Substitutions in a nanobody against a Bacteroides DUF2693 protein

The target is a DUF2693 domain-containing protein from Bacteroides, or possibly one domain of it. Its site spans helices, strands and loops, and mixes charged side chains with aromatic ones.

Target sequence: MKKTMKNDSCLTVSRRAAIIRQDAEENYGTLLTLGESMRRAYQVEELIDQMRWDNADFCLQRTDGTCLSITGTLTEYEHYFGRPYYENPSNRFLPYYDVHCRKWLTCRVAGIVFGSSVKKN

Starting nanobody (VHH): EVQLVESGGGLVQPGGSLTLSCAASGFTFSTSLMAWYRQAPGKKRELVAGIKSDGETKYMDSVKGRFTISRDNAKNSVYLQMNSLRAEDTAVYYCATKEYSRGGGRLDPTIKRLWGQGTLVTVSS

Predicted complex (target, then binder):
């Protein structure tokens, strides 16, 4: 299988943006522009890359608008599941190891909030 | 007991080269993700390069094409070849891995990163 040729970042990002746009409307009631969905897709790609090599901090938006802070990682995925992590940009869900809860969880990709929700308190 | 010992740091002129080495013991090296981090004065420690057990590598953008990470499982060692060094590469470089906890026959990742003592790299004319 030609991993690098099949995983062209432009095509991957476009697929992820479409999934985010659809899921944001269906599950969060949010109408995203194409540009907003593309920006979120790039941020998700960056988060996944960070988690493949280290811990990463991110926030999950709950349906009531509050944000849950997560420290997650994918560095141990192969040791736990017996196979490498392969990214699927068509998947609405992202697995991660929650460092503080010490267990594998999943989240909706469209529910990940980046940077703009930094709490002042 | 896990031990990571870095060596190979020193003073070098811009454009020069250095090879950092890290000798590891006290854990199963051949299946571990190994990495080099660096910390410049007043800055946060940052991932420079990583290498997985299957040989997949990652580099921070500013070092791509200049630095090469490698591992030798027979010697339980990881290396960082640094070429075309710049003043901004000046930092203490740390070899790192993660500690695994084992329960019930499965690996259970921990939040703890294990670090060596570091080796200083100074790039100065």
């Amino acid at each position: 299988m030609k991993k690098t040729m099949k995983n062209d970042s432009c095509l991957t990002v476009s697929r992820r943006a479409a999934i985010i746009r659809q899921d944001a409307e269906e599950n969060y009631g949010t109408l995203l522009t194409l540009g907003e969905s593309m920006r979120r897709a790039y941020q998700v790609e960056e988060l996944i890359d960070q988690m493949r090599w280290d811990n990463a901090d991110f926030c999950l938006q709950r349906t009531d608008g509050t944000c849950l802070s997560i420290t997650g990682t994918l560095t141990e995925y192969e040791h736990y599941f017996g196979r490498p992590y392969y990214e699927n940009p068509s998947n609405r869900f992202l697995p991660y190891y929650d460092v503080h809860c010490r267990k594998w969880l999943t989240c909706r990709v469209a529910g990940i909030v980046f940077g703009s929700s930094v709490k002042k308190n | 007991e896990v031990q990571l010992v870095e060596s190979g740091g020193g003073l070098v002129q811009p454009g020069g080269s250095l090879t950092l080495s890290c000798a590891a013991s006290g854990f199963t090296f051949s299946t571990s993700l190994m990495a080099w981090y660096r910390q410049a004065p007043g800055k946060k420690r940052e991932l420079v390069a990583g290498i997985k057990s299957d040989g997949e590598t990652k580099y921070m953008d500013s070092v791509k094409g200049r630095f090469t990470i490698s591992r030798d499982n027979a010697k339980n060692s990881v290396y960082l070849q640094m070429n075309s060094l710049r003043a901004e590469d000046t930092a203490v470089y740390y070899c790192a891995t993660k500690e695994y906890s084992r329960g019930g026959g499965r690996l259970d990742p921990t939040i703890k990163r294990l670090w060596g003592q570091g080796t200083l790299v100074t790039v100065s004319s």

All structures and binding outcomes here come from computer models of the complex, not from measurement. Residues are numbered sequentially along each chain, not by an antibody scheme. Each trial makes substitutions in the parent, the best binder so far, and is compared with it.

Trial 1 is E56->Y, in CDR2, where the glutamate forms a salt bridge with target R52 and rests against target W53. For this variant, predicted affinity falls far below the parent's. The model cannot place the binder reliably, plausibly because neutral tyrosine cannot replace the charge pairing with arginine.

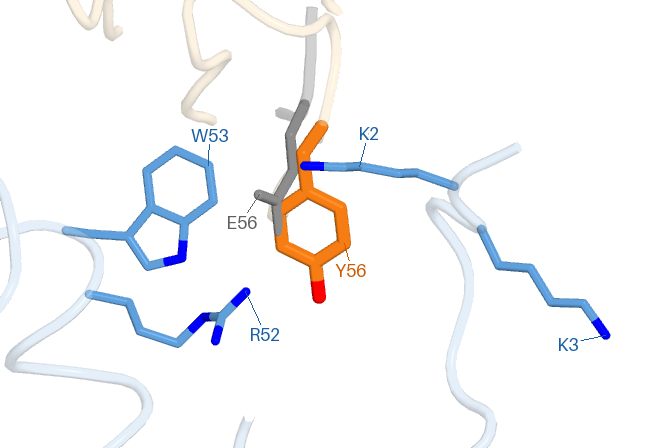
E56->Y near target R52 and W53, with the old side chain gray, the new one orange and target residues blue. Dashes in these pictures mark polar contacts in a single prediction; the discussion ignores those that don't recur across predictions.

Trial 2 is E56->M + R106->W + D108->N. Besides the bridging glutamate, it replaces two CDR3 residues: R106, which grazes target Y80, and D108, which hydrogen-bonds to target Y97. Carrying these, the modelled complex appears far less stable than the parent's. No dependable binding geometry emerges. Removing two acids may contribute, but the effects cannot be separated.

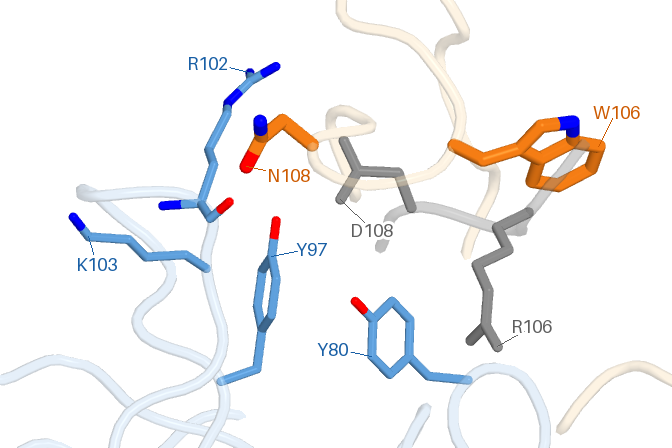
D108->N + R106->W laid onto the parent's pose, near target Y80, Y97, R102 and K103.

Trial 3 is I51->Y + K58->F + K98->Y. In CDR2, I51 brushes target W53, while K58 lies against that ring and pairs with target D49. In CDR3, K98 hydrogen-bonds to target N55 and T75. If these aromatics are introduced, binding is expected to weaken. The new contacts are uncertain, though losing the D49 salt bridge is one possible cost.

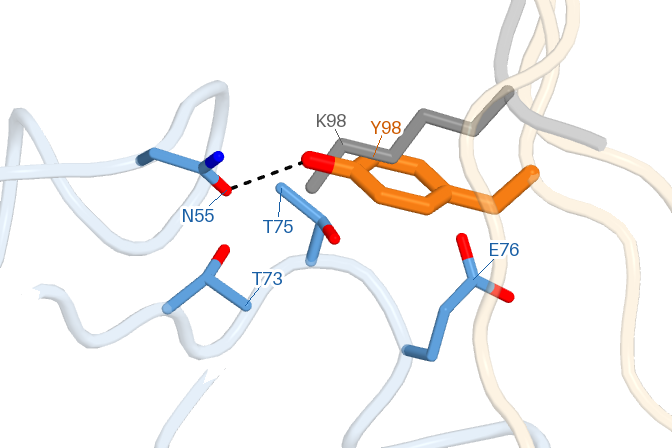
K98->Y with target N55, T73, T75 and E76.

Trial 4, E56->F + R106->L + L107->Y, replaces the partner of target R52, the arginine skimming target Y80 and a CDR3 leucine that leans on target H79. The combination greatly weakens predicted affinity. The binder has no clear placement, which suggests that the new hydrophobic groups do not make up for the contacts removed.

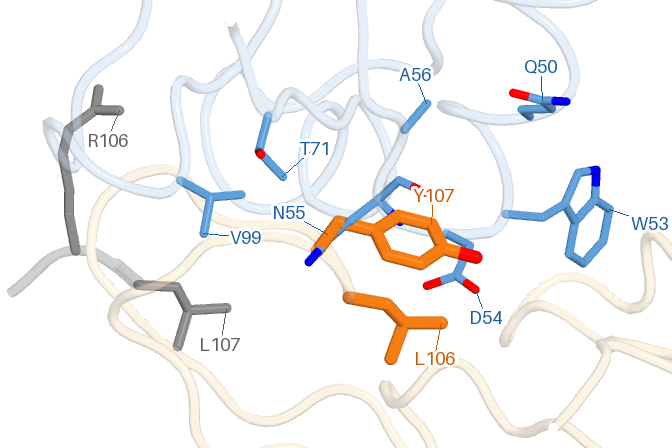
L107->Y + R106->L laid onto the parent's pose, with target residues including W53, D54, N55 and V99.

Trial 5 is I111->F, at a CDR3 position touching target V99. The computed verdict is essentially unchanged binding, and the parent stays. The phenylalanine lies against target E76, while binder P109 loses its contact with that residue, so gains and losses may cancel.

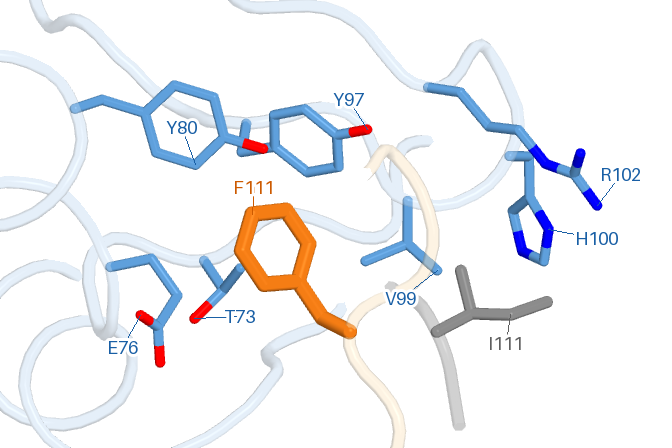
I111->F among target residues including E76, Y80, Y97 and V99.

Trial 6 is E56->D + T57->I + L107->Y. It shortens the acid paired with target R52, replaces a CDR2 threonine that scarcely reaches target W53 and enlarges the residue on target H79. Predicted affinity shows a decline from the parent, and the docking is uncertain. Aspartate keeps the charge but may lack the reach, although either other substitution could be responsible.

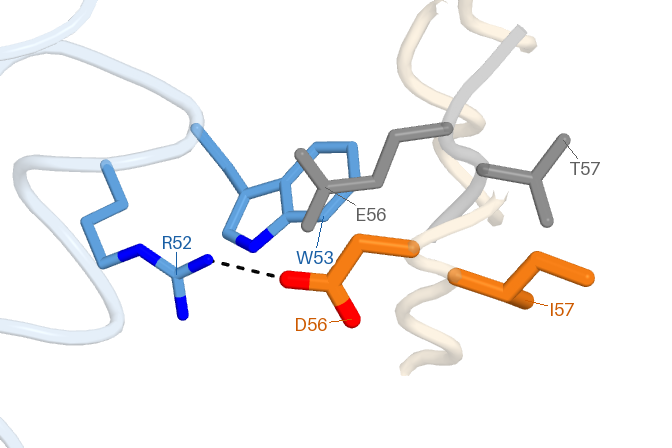
E56->D + T57->I beside target R52 and W53.

Trial 7 is G50->L + I51->F + P109->N. The two CDR2 residues only graze target W53, whereas P109 in CDR3 sits against target E76 and Y97. For this variant, predicted affinity falls sharply, and no trustworthy arrangement is found. Extra bulk might distort CDR2, or losing proline might loosen CDR3.

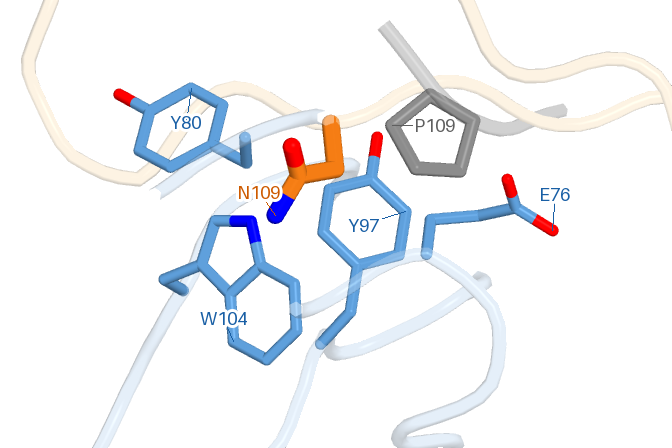
P109->N laid onto the parent's pose, with target E76, Y80, Y97 and W104.

Trial 8 is E56->Y + Y100->L + P109->S. Along with the bridging glutamate and that proline, it replaces a CDR3 tyrosine that touches and hydrogen-bonds to target E76. With these, the modelled complex appears much less stable than the parent's, and its geometry is unresolved. E56->Y does similar damage alone, so little can be inferred about the other two.

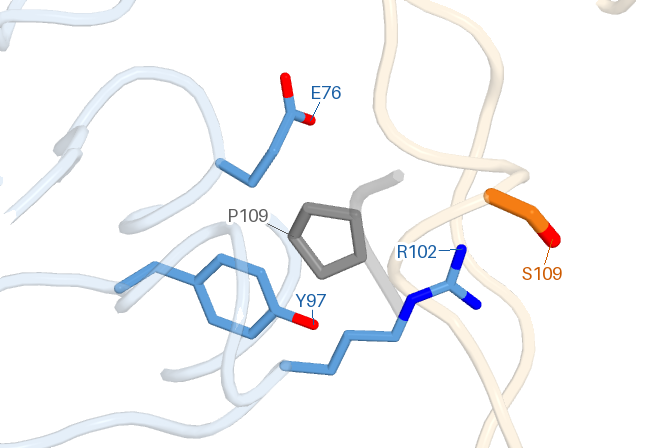
P109->S laid onto the parent's pose, with target E76, Y97 and R102.

Trial 9 is E56->F alone, at the contact with target R52 and W53. If phenylalanine goes in, binding is predicted to weaken. The model settles on no reliable pose. An aromatic ring can in principle stack with arginine or tryptophan, but here that seems a poor exchange for the salt bridge.

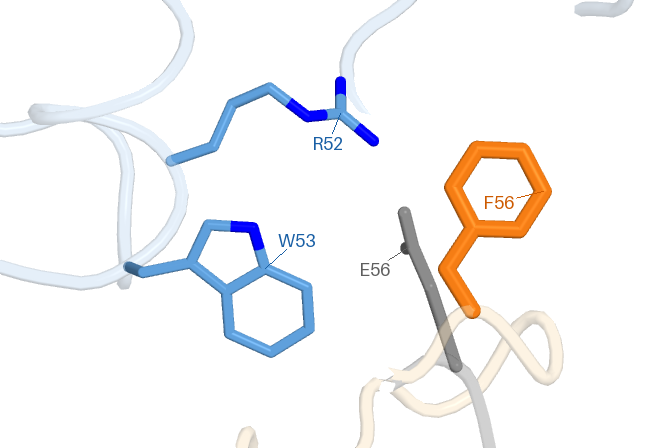
E56->F beside target R52 and W53.

Trial 10 is K52->P + K58->S + I111->V. Binder K52, in CDR2, hydrogen-bonds to the backbone of target R52 despite their like charges. K58 pairs with target D49, both lysines lie against target W53, and I111 touches target V99. The set severely weakens predicted affinity and leaves the binder's position uncertain. Proline and serine probably cannot reproduce the lysines' long aliphatic stems and charged tips, though no substitution is isolated.

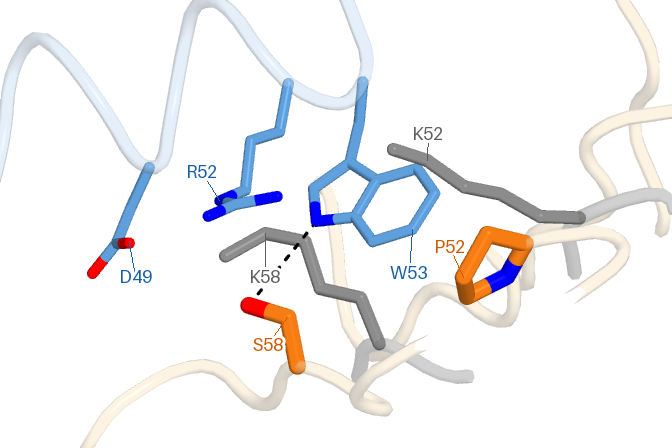
K58->S + K52->P with target D49, R52 and W53.

Trial 11, E56->L, puts an aliphatic side chain where glutamate meets target R52 and W53. The predicted verdict is reduced binding, again without a dependable pose. Leucine, phenylalanine and tyrosine each do worse as single substitutions, which points to the missing carboxylate more than to any one shape.

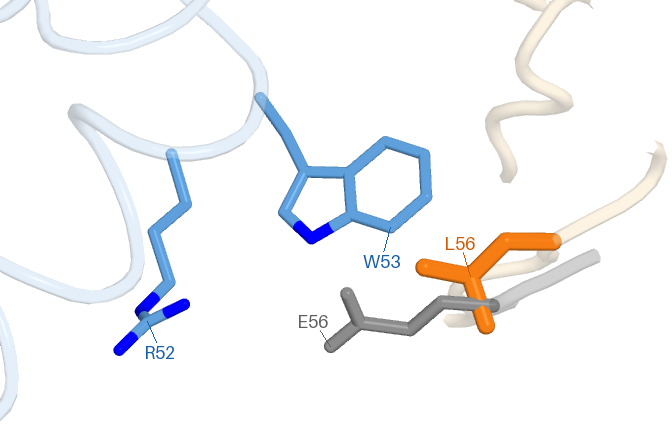
E56->L beside target R52 and W53.

Trial 12, Y100->K + L107->H + P109->N, replaces CDR3 residues that together cover target E76, H79 and Y97. Computed affinity shows a steep decline from the parent. The new contacts cannot be assigned, but these more polar side chains may give up useful packing.

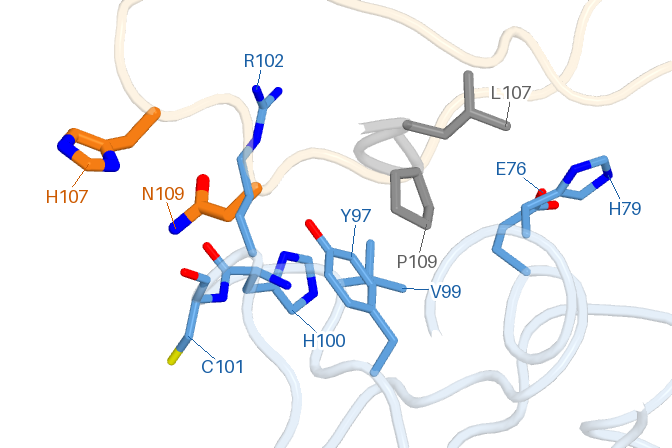
P109->N + L107->H laid onto the parent's pose, with target residues including E76, H79 and Y97.

Trial 13 is K98->F + Y100->L + P109->V, still on the starting design. It removes hydrogen-bond donors to target N55, T75 and E76, and the proline against target E76 and Y97. For this variant, predicted affinity rises greatly, and it becomes the parent.

The binder shifts on the target. F98 lies across target D54, T75 and E76, and L100 meets target E76, H79 and Y80. V109 nestles against target Y80 and Y97, and its backbone hydrogen-bonds to Y97. Binder I111 leaves target V99 for E76 and Y97, also gaining a backbone hydrogen bond to Y97. The nonpolar side chains probably cover this surface more closely, and valine offers a backbone NH that proline lacks. Credit belongs to the three together.

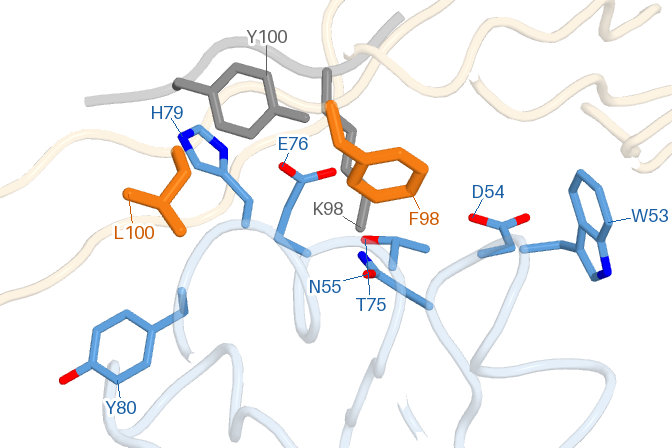
K98->F + Y100->L with target residues including D54, T75, E76, H79 and Y80.

Trial 14, L100->R, replaces the leucine now touching target E76, H79 and Y80. Carrying arginine, the modelled complex appears less stable than the parent's, so leucine stays. R100 gains a salt bridge with E76 and still touches H79, but loses Y80, while binder I111 trades target W104 for Y80. The charge pair apparently does not repay the altered packing and the cost of desolvating arginine.

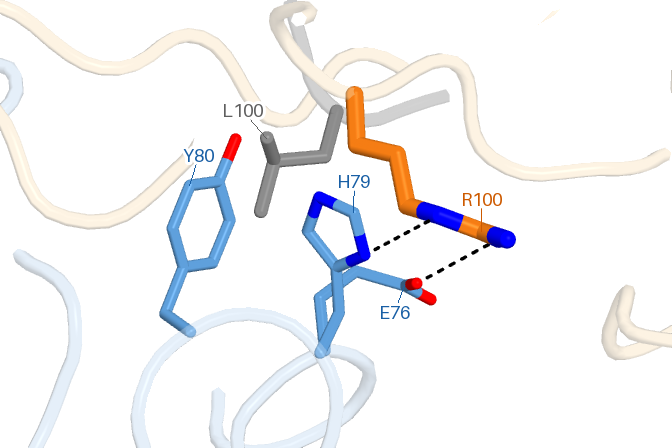
L100->R with target E76, H79 and Y80.

Trial 15 is L33->I, in CDR1, where leucine now spans target W53 and T75. If isoleucine is introduced, binding is expected to weaken, and it is not kept. It retains W53 but loses T75, probably because branching nearer the backbone changes its reach.

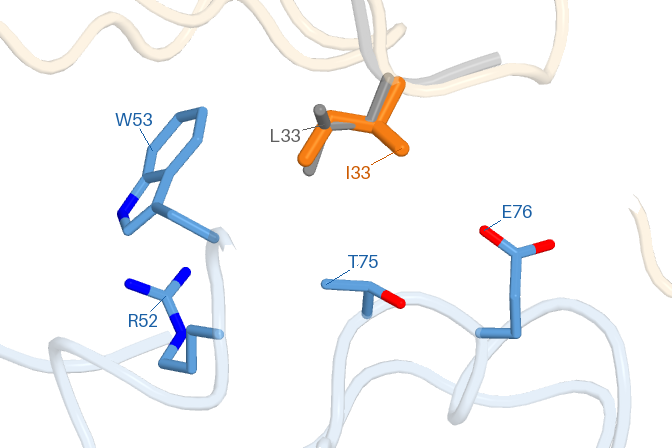
L33->I with target R52, W53, T75 and E76.

Trial 16 is G50->F + I111->N + R113->K. G50 is at the edge of target W53, I111 contacts target E76, Y97 and W104, and R113 in CDR3 forms a salt bridge with target D54. The combination greatly weakens predicted affinity and is dropped. With no reliable pose, crowding at position 50 and lost hydrophobic contact at 111 are only candidate explanations.

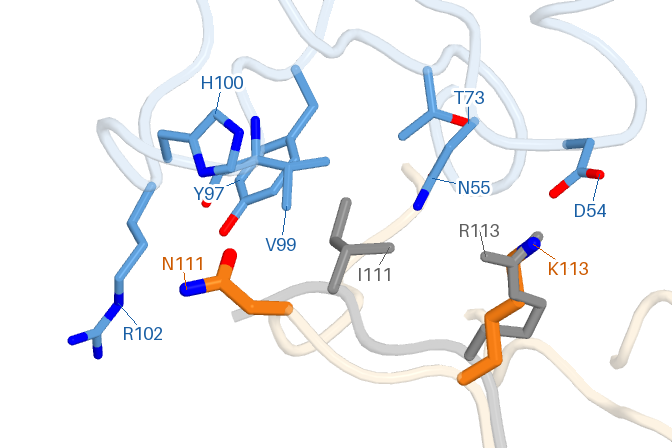
I111->N + R113->K laid onto the parent's pose, with target residues including D54, N55 and Y97.

Trial 17, E99->Q, neutralizes a CDR3 residue with no persistent target contact. The computed verdict is improved binding, and the variant becomes the parent. Glutamine makes no lasting contact either, but binder T31 in CDR1 gains a backbone hydrogen bond to target H79. The effect seems indirect, perhaps through loop shape or less repulsion from the site's acids.

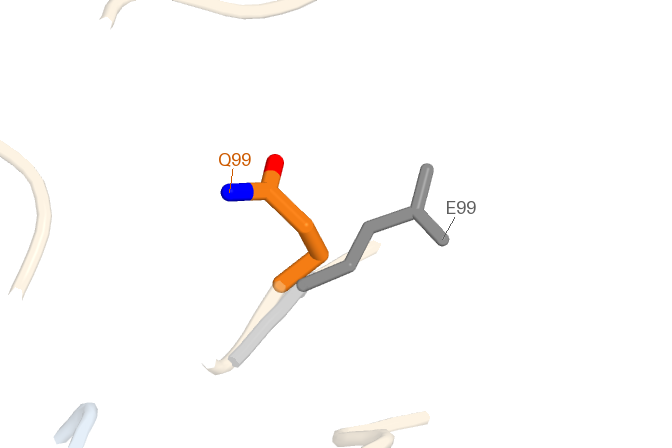
E99->Q, with no target residue close enough to be drawn.

Trial 18 is R113->K alone, at the salt bridge with target D54. Predicted affinity shows no real departure from the parent, which is retained. Lysine forms the same bridge, suggesting that either positive side chain serves.

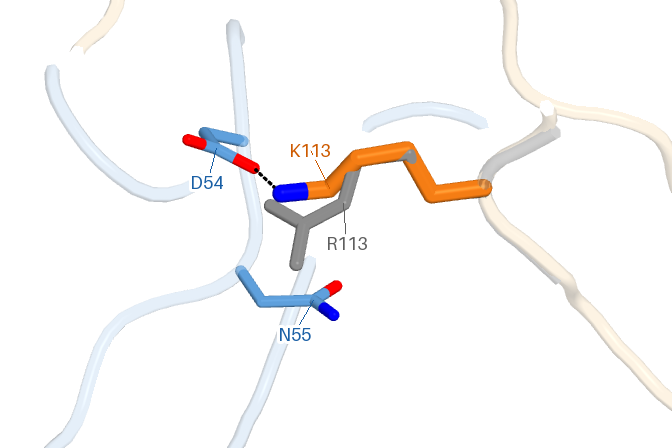
R113->K with target D54 and N55.

The best design overall carries K98->F + E99->Q + Y100->L + P109->V. It is predicted to bind far better than the start, with a confidently modelled interface.

Final sequence: EVQLVESGGGLVQPGGSLTLSCAASGFTFSTSLMAWYRQAPGKKRELVAGIKSDGETKYMDSVKGRFTISRDNAKNSVYLQMNSLRAEDTAVYYCATFQLSRGGGRLDVTIKRLWGQGTLVTVSS

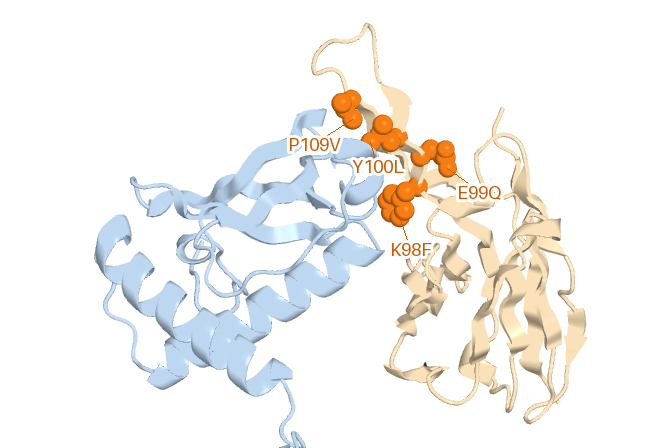
The whole final complex, with the target pale blue, the binder pale orange and side chains that differ from the start as orange spheres.

The predictions favor a binder that surrounds target W53 with long side chains and pairs with the nearby charges. Binder K52, E56 and K58 all lie against that ring, with E56 bridging to target R52 and K58 to target D49. Of these, only E56 is tested alone. Leucine at binder position 33 spans target W53 and T75, while target D54 takes a hydrogen bond from framework Y37 and a salt bridge from arginine or lysine at 113.

Around target E76, H79, Y80 and Y97, the predictions favor hydrophobic CDR3 side chains: F98, L100 and V109 as a set, supported by I111 and backbone hydrogen bonds to Y97. Binder T31 and R102 add hydrogen bonds to target H79 and Y80, respectively, and glutamine is preferred to glutamate at binder position 99. The models argue against hydrophobic or aromatic residues at 56, isoleucine at 33 and trading the packing at 100 for a salt bridge. Bulk at 50 and 51, loss of the CDR2 lysines and polar residues at 109 or 111 also look unfavorable, though that evidence comes only from combined substitutions.